The target is a YlxR domain-containing protein from Bradymonadales: MYVEGHGLIHDLRRKAPGRGVWVHSDPNCLTAAVERGGFHRSLKQRLELPTAEALIAQVHAGARRRLEEALQVAMRARATFLGQTFVKEAMRQDTVAALIIASDAGESTRMKFASNAQRKGITVIDLWTGAELGQWARGEAFVSVVGICAGPQAERFLQHWKRLEAHIATPKT

The starting binder is a nanobody (VHH) of 113 residues: QVQLQESGGGLVQPGGSLRLSCAASGTNARLNAMGWYRQAPGKERELVASINTGGRTNYAESVEGRFTISRDNVKNTLYLQMNSLKPEDTAMYYCRDLIRLSWGQGTQVTVSS

Predicted structure:
């Protein structure tokens, strides 16, 4: 089955042949398959199973790495707008599909861009410092806001984001 | 910066109830996927209940059926309704943003005769 654009990761055959086999490198894949069978309890008793906190940490670390990679791919593909002036104009033209605000951006910057994104229904992510964003963008600059241009790179980034939001609160043991 | 502040803890007799609140404040105070954790004296902090932005929930086996996690996205407030409390529920309770990995300051719940 092919899924183009919408919810690619949720449709990625995390359930390929038959018996709840997960198709991702998702840290929950083995656990979910095990939990659905009668052998589930017996296998679980014989293995050292991770705590819920350990599963949350593992899921978060994996998702964060994938988001960072997708953002850096978008930057290398020149599918991003960097800095307040370019991002503001790109948002006015409705060409931004995801907005990243540095976690340490000044309050006026955060208020201005977050409220604008809310009005336009643009997803806001605030996981990285301006130094981290600058390092990925230009190697050493502080970058307070990044816009990801609508298109394939933004779609991939948002797929990883939505997967994180959907799974982190309900990690399977 | 989003800040988390718990309230509603206290001393209660076994079988009693408490409702904990966790208010998010600051710029971009939207709740993400959230969790309630607890830490009893001498033990590691453990997840008690969690809820995603769409309202799907998960509970530790020890509290399922007695505790209910909920959220108010207008007030940006997370709740934990705790019923049929037992002495083993005595702990410091913390809320956590599971996306930002940030913690509230905690509120003490003590269940004692």

Residues are numbered sequentially along each chain, without an antibody numbering scheme. The site is largely helical, bringing together the target's Ala52 to His60 and its Trp161 to His167, with the loop that follows. At the start, the binder's CDR3 covers the nonpolar part: Leu98 lies against target Ile168 and Ala169, Ile99 against target Trp161 and Leu164, and Leu101 against target His60. Binder Arg30, Arg96 and Arg100 form salt bridges with target Glu165, Glu53 and Asp126, respectively.

Each round edits the working design, meaning the best sequence so far. All structures and outcomes are computed, so every verdict rests on a predicted interface and none on an experiment.

Round 1 makes the edit L101W in CDR3, and predicted binding goes up. The leucine rests only on target His60, whereas the tryptophan spans target Ile56, Ala57 and His60. A broad indole ring probably suits this helix face because it can cover neighboring turns at once. Elsewhere, binder Leu47 gains contact with target Ile56, binder Ile99 reaches target Leu127, and binder Asn52 forms a hydrogen bond to the backbone of target Ala166, while binder Gln1 loses its bond to target Ser103. Trp101 is carried forward.

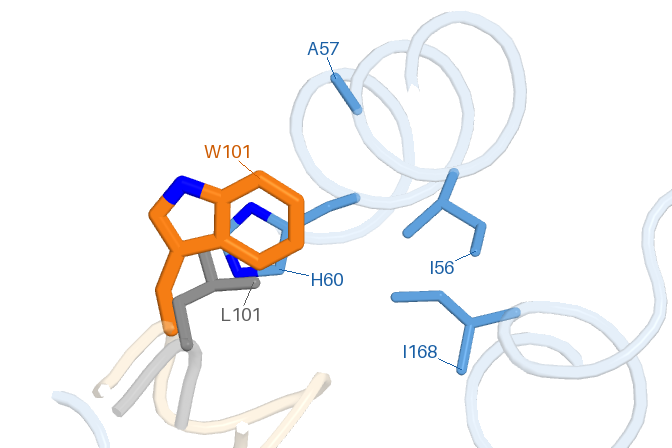
L101W beside target Ile56, Ala57, His60 and Ile168, with the old side chain in gray, the new one in orange and target residues in blue. Throughout, dashed lines are the polar contacts of just the one model drawn; a bond that most other predictions lack is treated as absent in the text.

With L98I/R100Y in round 2, binding is expected to decrease sharply relative to the working design. Binder Leu98 normally lies against target Ile168 and Ala169, and binder Arg100 pairs with target Asp126. The variant cannot be placed reliably on the target. Moving the leucine's branch point may spoil its fit, and tyrosine cannot form a salt bridge, but the two effects cannot be separated here.

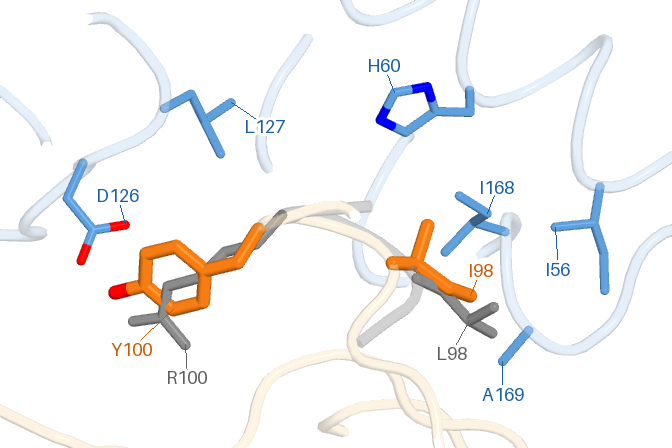
L98I/R100Y laid onto the earlier pose, near target Asp126, Leu127, Ile168 and Ala169.

Round 3 tries W101N, and in silico affinity declines far below that of the working design. No dependable complex emerges. A small polar amide presumably cannot replace the ring surface that covers target Ile56, Ala57 and His60, and burying it would carry a cost unless it found hydrogen-bond partners.

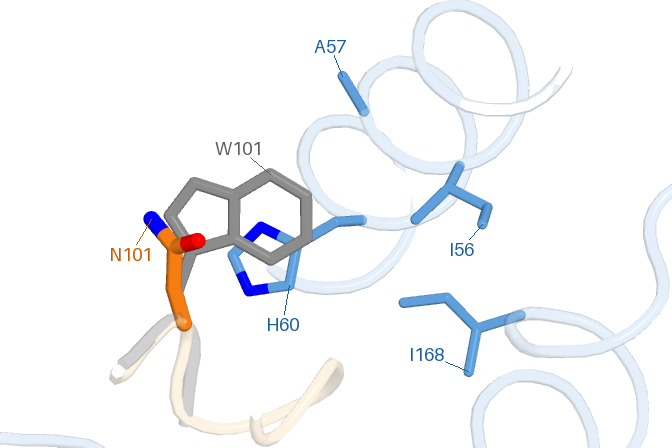
W101N laid onto the earlier pose, facing target Ile56, Ala57 and His60.

Given I99T in round 4, modelled binding drops steeply. In the working design, binder Ile99 nestles among target Leu127, Trp161, Leu164 and Glu165, while its backbone bonds to target His60. The variant's position is uncertain. Threonine keeps the branch near the backbone but is shorter and carries a hydroxyl, probably a poor match for these mostly hydrophobic surroundings.

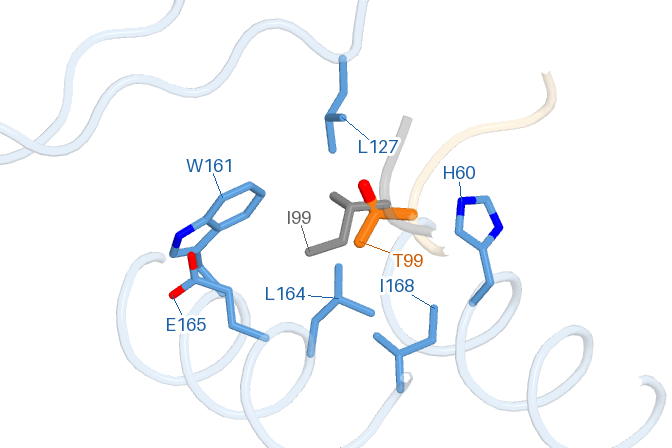
I99T superimposed on the earlier pose, among target His60, Leu127, Trp161 and Leu164.

For round 5, T57R in CDR2, the prediction is a major setback. Binder Thr57 only grazes target Thr170, and the arginine finds no lasting partner, although binder Leu47 and Asn58 both gain contact with target Pro171. These contacts do not explain so large a loss.

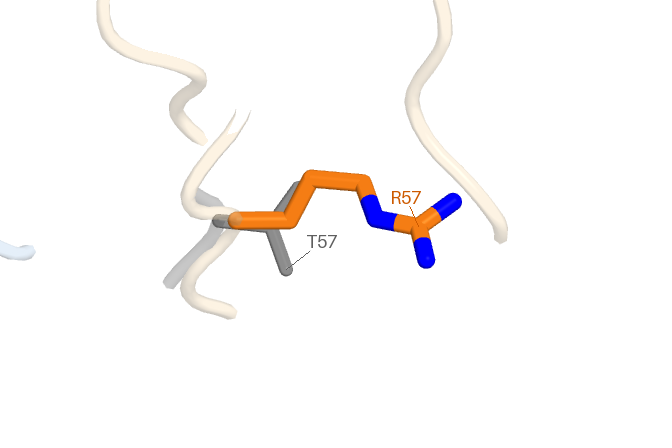
T57R with the old binder laid onto the new pose, and no target residue near enough to be drawn.

Round 6 sets R56G/L98Q against the working design, and the computed advantage lies heavily with the working design. Before the edits, binder Arg56 makes slight contact with target Thr170, and binder Leu98 sits against target Ile168 and Ala169. Afterward, no binding arrangement can be trusted. A polar glutamine facing nonpolar groups is a plausible cause, though this round does not isolate it.

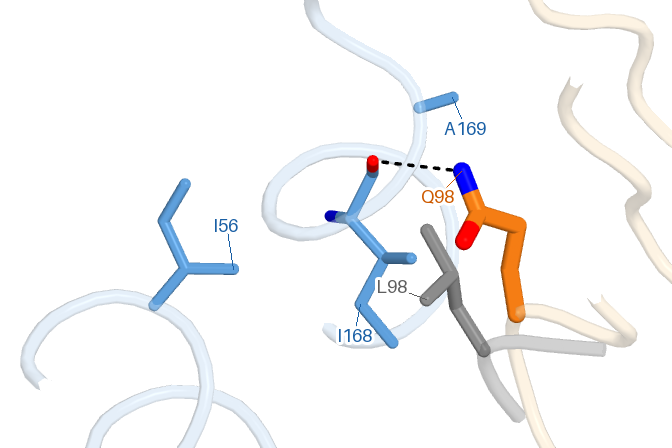
L98Q beside target Ile56, Ile168 and Ala169.

What happens with T53I in round 7 is that predicted binding goes up. The threonine, in CDR2, hardly reaches target Glu165, but the isoleucine settles against it. Binder Asn32 also gains packing and a hydrogen bond with that glutamate, while binder Ile99 loses touch with target Leu127. Glutamate has a nonpolar stem beneath its charged tip, so it may be accommodating a hydrophobic neighbor and a polar one together. Ile53 joins Trp101 in the working design.

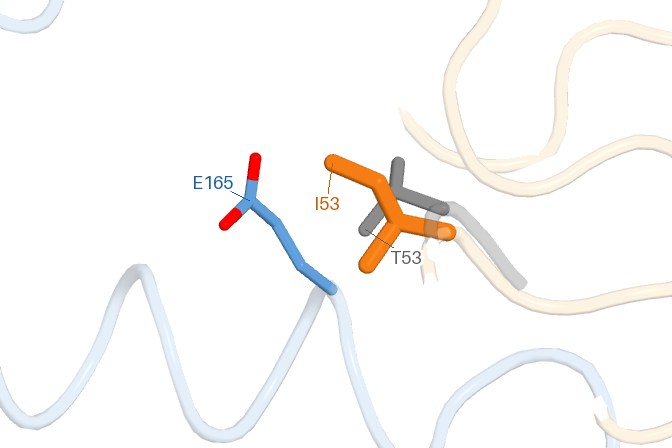
T53I next to target Glu165.

Once A33F/I51Y is introduced in round 8, binding is expected to decrease greatly. Both original residues have only marginal contacts, binder Ala33 with target Glu165, Ile168 and Ala169, and binder Ile51 with target Ala169. The variant has no well-defined placement. The added rings could crowd the target or disturb the nanobody's own packing, and either edit could be responsible.

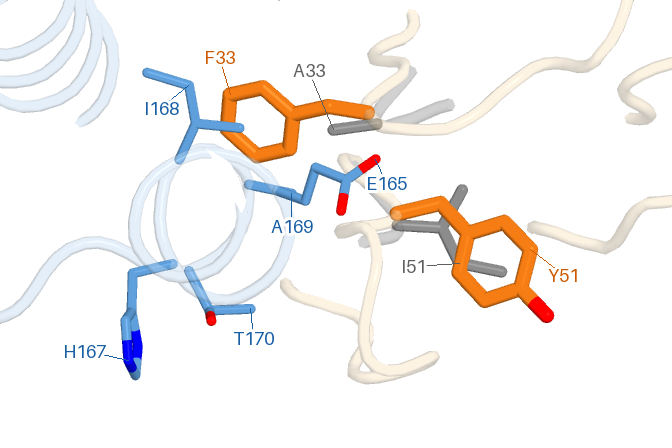
A33F/I51Y laid onto the earlier pose, near target Glu165, Ile168 and Ala169.

In round 9, the R96H variant's computed affinity falls far short of the working design's. Binder Arg96, in CDR3, forms a salt bridge with target Glu53, and without it the complex is no longer predicted with confidence. Histidine is shorter and mostly uncharged near neutral pH, so it probably offers neither the reach nor the charge that this pairing needs.

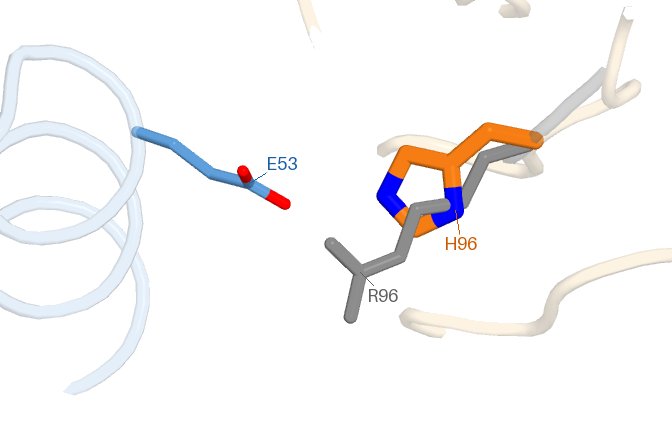
R96H opposite target Glu53.

Given A33F alone in round 10, predicted binding drops sharply. The variant cannot be positioned with any certainty, so the phenylalanine is enough to do harm without I51Y. The light contact of binder Ala33 with target Glu165, Ile168 and Ala169 may reflect a tight space with room for a methyl group and none for a ring.

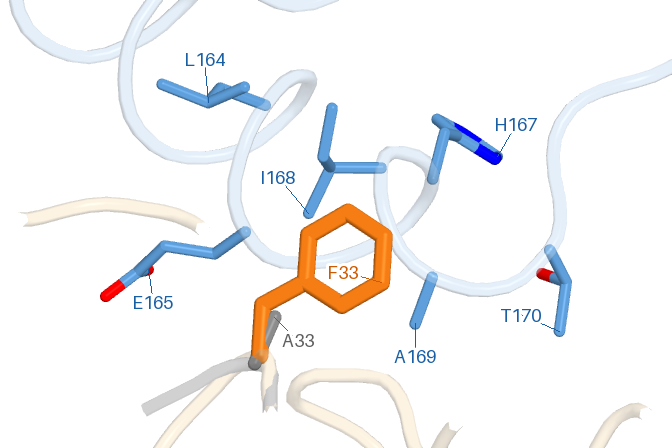
A33F superimposed on the earlier pose, beside target Leu164, Glu165, Ile168 and Ala169.

Round 11, N52R in CDR2, amounts to a large predicted setback. Binder Asn52 bonds to the backbone of target Ala166 and lies against that residue and target Ala169. The arginine bonds instead to the backbone of target Glu165, and the binder changes position. Binder Asn28 and Leu47 pick up contacts, but binder Thr27 loses its hold on target Glu107, Arg110 and Met111. The longer side chain seems unable to fit without displacing the rest of the interface.

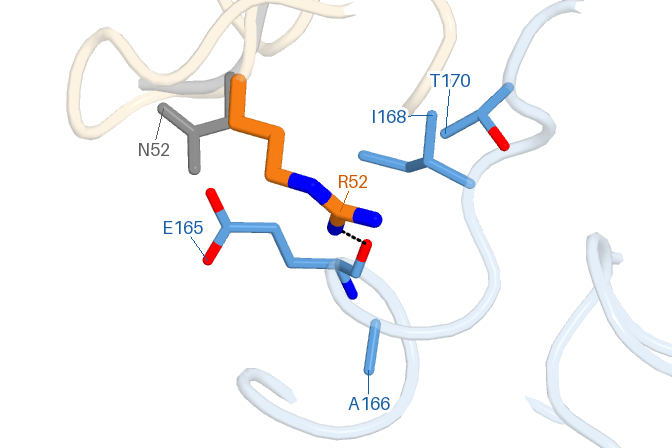
N52R with the old binder laid onto the new pose, near target Glu165, Ala166, Ile168 and Thr170.

Round 12 compares the reversion W101L with the working design, and the prediction strongly favors the working design. Removing the ring that covers target Ile56, Ala57 and His60 leaves no reliable complex. The starting binder does have a defined interface with leucine here, so the severity is not fully explained, but the direction agrees with round 1.

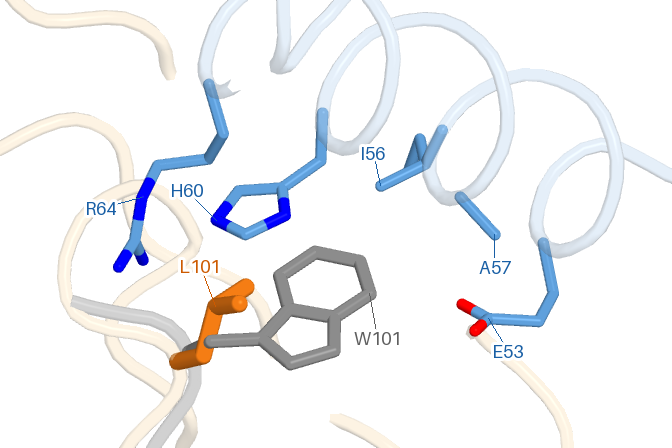
W101L laid onto the earlier pose, along target Glu53, Ile56, Ala57, His60 and Arg64.

With T57Y/N58H in round 13, modelled binding goes down by a wide margin. Binder Thr57 merely brushes target Thr170, and binder Asn58 is similarly loose against target Ala52, Ala169 and Thr170. The variant's placement is unresolved, and these faint contacts offer no clear reason. Both replacements of Thr57 so far are bulkier, although here the histidine may also contribute.

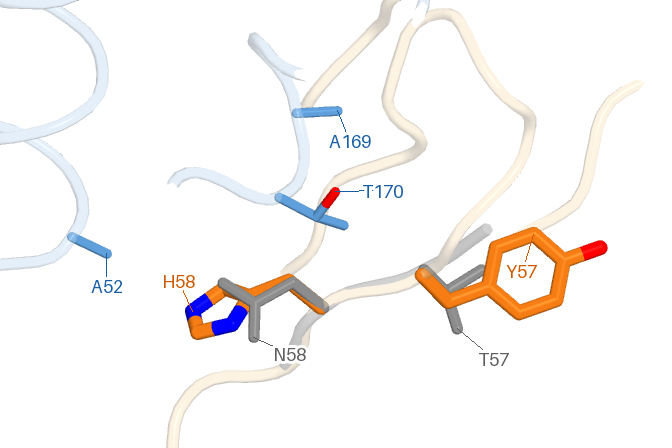
T57Y/N58H laid onto the earlier pose, near target Ala52, Ala169 and Thr170.

Once N52G is made in round 14, binding is expected to decrease relative to the working design. Glycine gives up the hydrogen bond and packing at target Ala166, keeping only a trace of contact with target Ala169. Binder Asn32 also lets go of target Glu165, although binder Ile99 gains contact there. The loss is milder than with arginine, which suggests that leaving this space empty costs less than overfilling it.

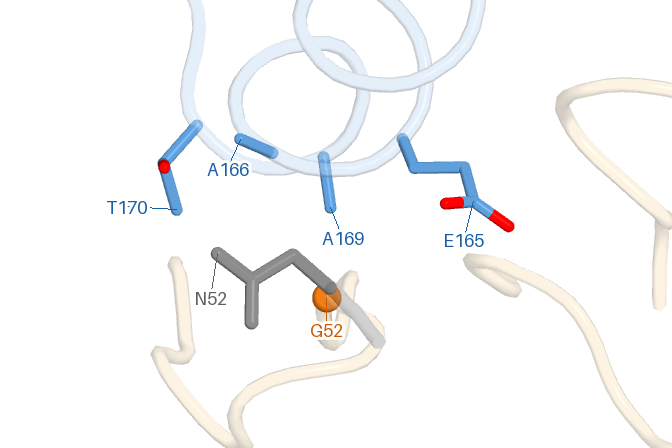
N52G beside target Glu165, Ala166, Ala169 and Thr170.

Round 15 tests I99L, and in silico affinity declines severely. Binder Ile99 fits against target Trp161 and Leu164 and bonds through its backbone to target His60, whereas the leucine variant yields no convincing arrangement. The two residues are isomers of similar hydrophobicity, so shape is the likely difference. Together with I99T, this suggests that the position needs both isoleucine's branching and its nonpolar bulk.

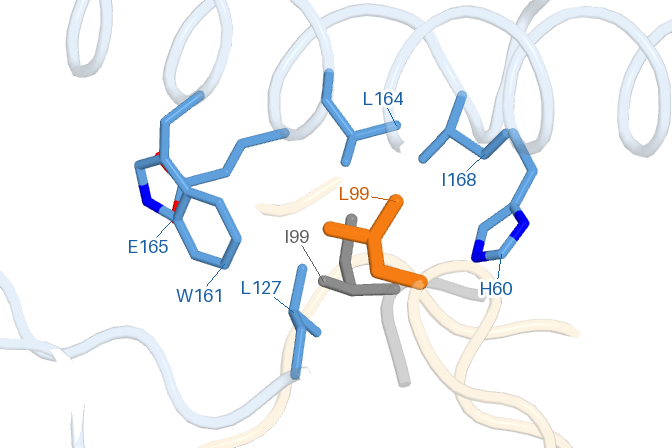
I99L superimposed on the earlier pose, among target His60, Leu127, Trp161 and Leu164.

Given G26M/R56G in round 16, predicted binding rises. The direct changes are small: binder Met26 skims target Arg110, where glycine has no stable contact, and binder Gly56 retains little of the arginine's packing on target Thr170. Nearby, binder Asn52 gains hydrogen bonds to the backbone of target His167 and Ile168. Against this, binder Thr27 leaves target Arg110 and Met111, binder Asn28 loses its bond to target Asp126, and binder Arg100 comes near the like charge of target Arg110.

Glycine may let CDR2 settle closer to the target's backbone, but neither edit is tested alone, so the credit belongs to the pair. Both are carried forward. That R56G is tolerated here also casts suspicion on L98Q in round 6.

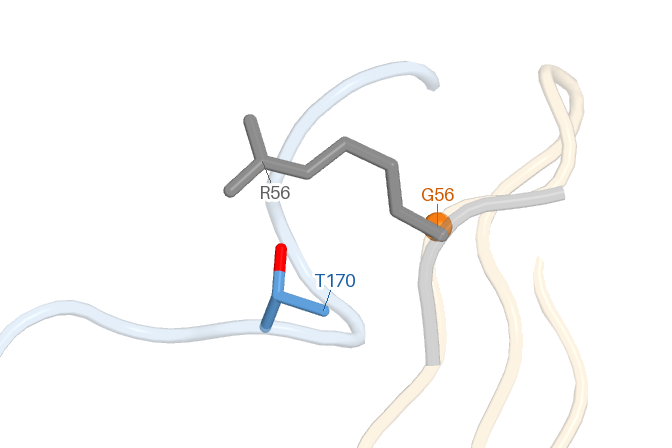
R56G next to target Thr170.

For the double reversion M26G/W101L in round 17, the computed result is a heavy setback. It removes both the methionine near target Arg110 and the ring over target Ile56, Ala57 and His60, and the binder's position becomes uncertain. Since W101L alone is very damaging in round 12, it could account for this result, leaving the value of Met26 unknown.

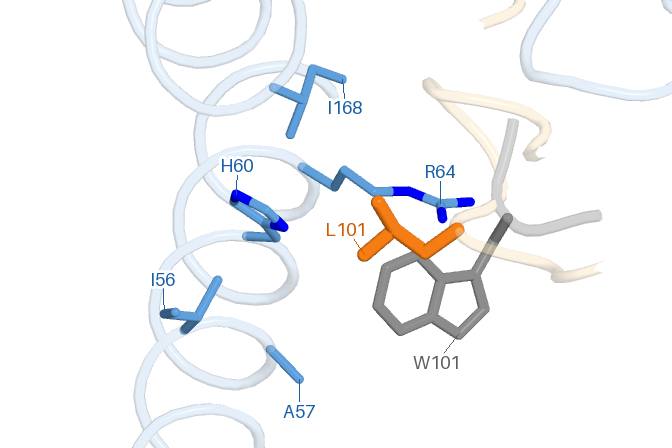
W101L facing target Ile56, Ala57, His60, Arg64 and Ile168.

Round 18 weighs N52K against the working design, and the working design holds a large predicted advantage. Binder Asn52 by now bonds to the target's backbone from Ala166 through Ala169, as well as to target Thr170. Lysine exchanges this network for packing against target Ile168, and the binder moves. Binder Ala33 and Leu47 gain contacts, but binder Asn32 loses its bond to target Glu165 and binder Tyr37 parts from target Glu53. As with arginine, a long cation appears a poor substitute for a compact amide that both donates and accepts hydrogen bonds.

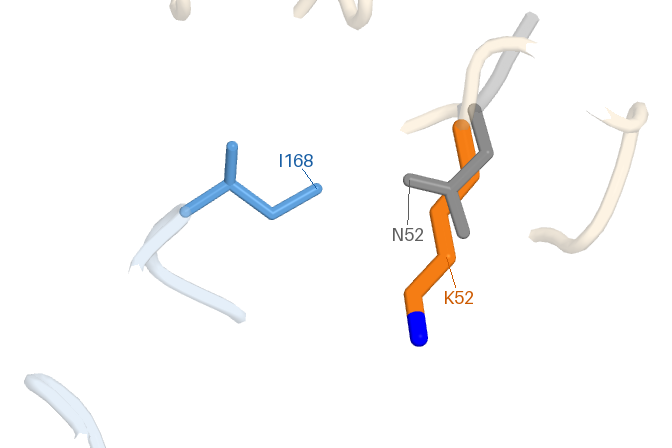
N52K with the old binder laid onto the new pose, beside target Ile168.

The best design is that of round 16, which carries G26M/T53I/R56G/L101W and is predicted to bind far better than the start, through a confidently modelled interface: QVQLQESGGGLVQPGGSLRLSCAASMTNARLNAMGWYRQAPGKERELVASINIGGGTNYAESVEGRFTISRDNVKNTLYLQMNSLKPEDTAMYYCRDLIRWSWGQGTQVTVSS

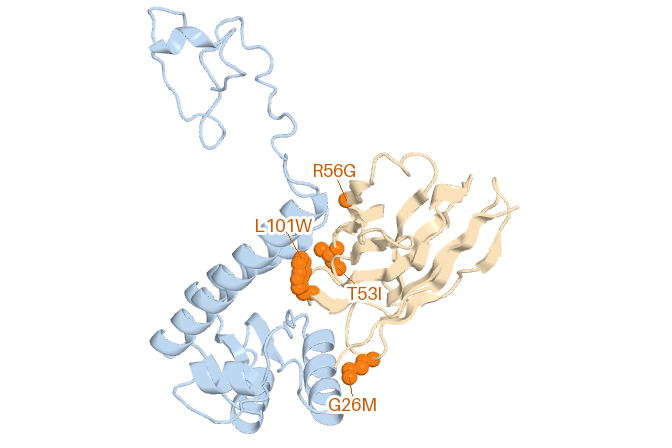
The whole final complex, with the target in pale blue, the binder in pale orange and the side chains that differ from the start as orange spheres.

Against this target, the predictions favor a closely fitted hydrophobic CDR3. Binder position 101 does best with a broad aromatic, tryptophan, across target Ile56, Ala57 and His60. Position 99 calls for isoleucine against target Trp161 and Leu164, and position 96 for a long cation, arginine, opposite target Glu53, which binder Tyr37 also engages. Binder Leu98 on target Ile168 and Ala169, and binder Arg100 opposite target Asp126, appear worth keeping, though neither is edited alone.

In CDR2, the predictions favor a short amide at position 52 to bond along the target's backbone, and a nonpolar isoleucine at 53 against target Glu165. Binder Met26 and Gly56 are supported only as a pair. The changes to avoid, on the same computed evidence, are leucine or asparagine at 101, even close relatives of isoleucine at 99, histidine at 96, long cations or glycine at 52, and added bulk at 33 or 57, where sparse contact with the target does not mean freedom to substitute.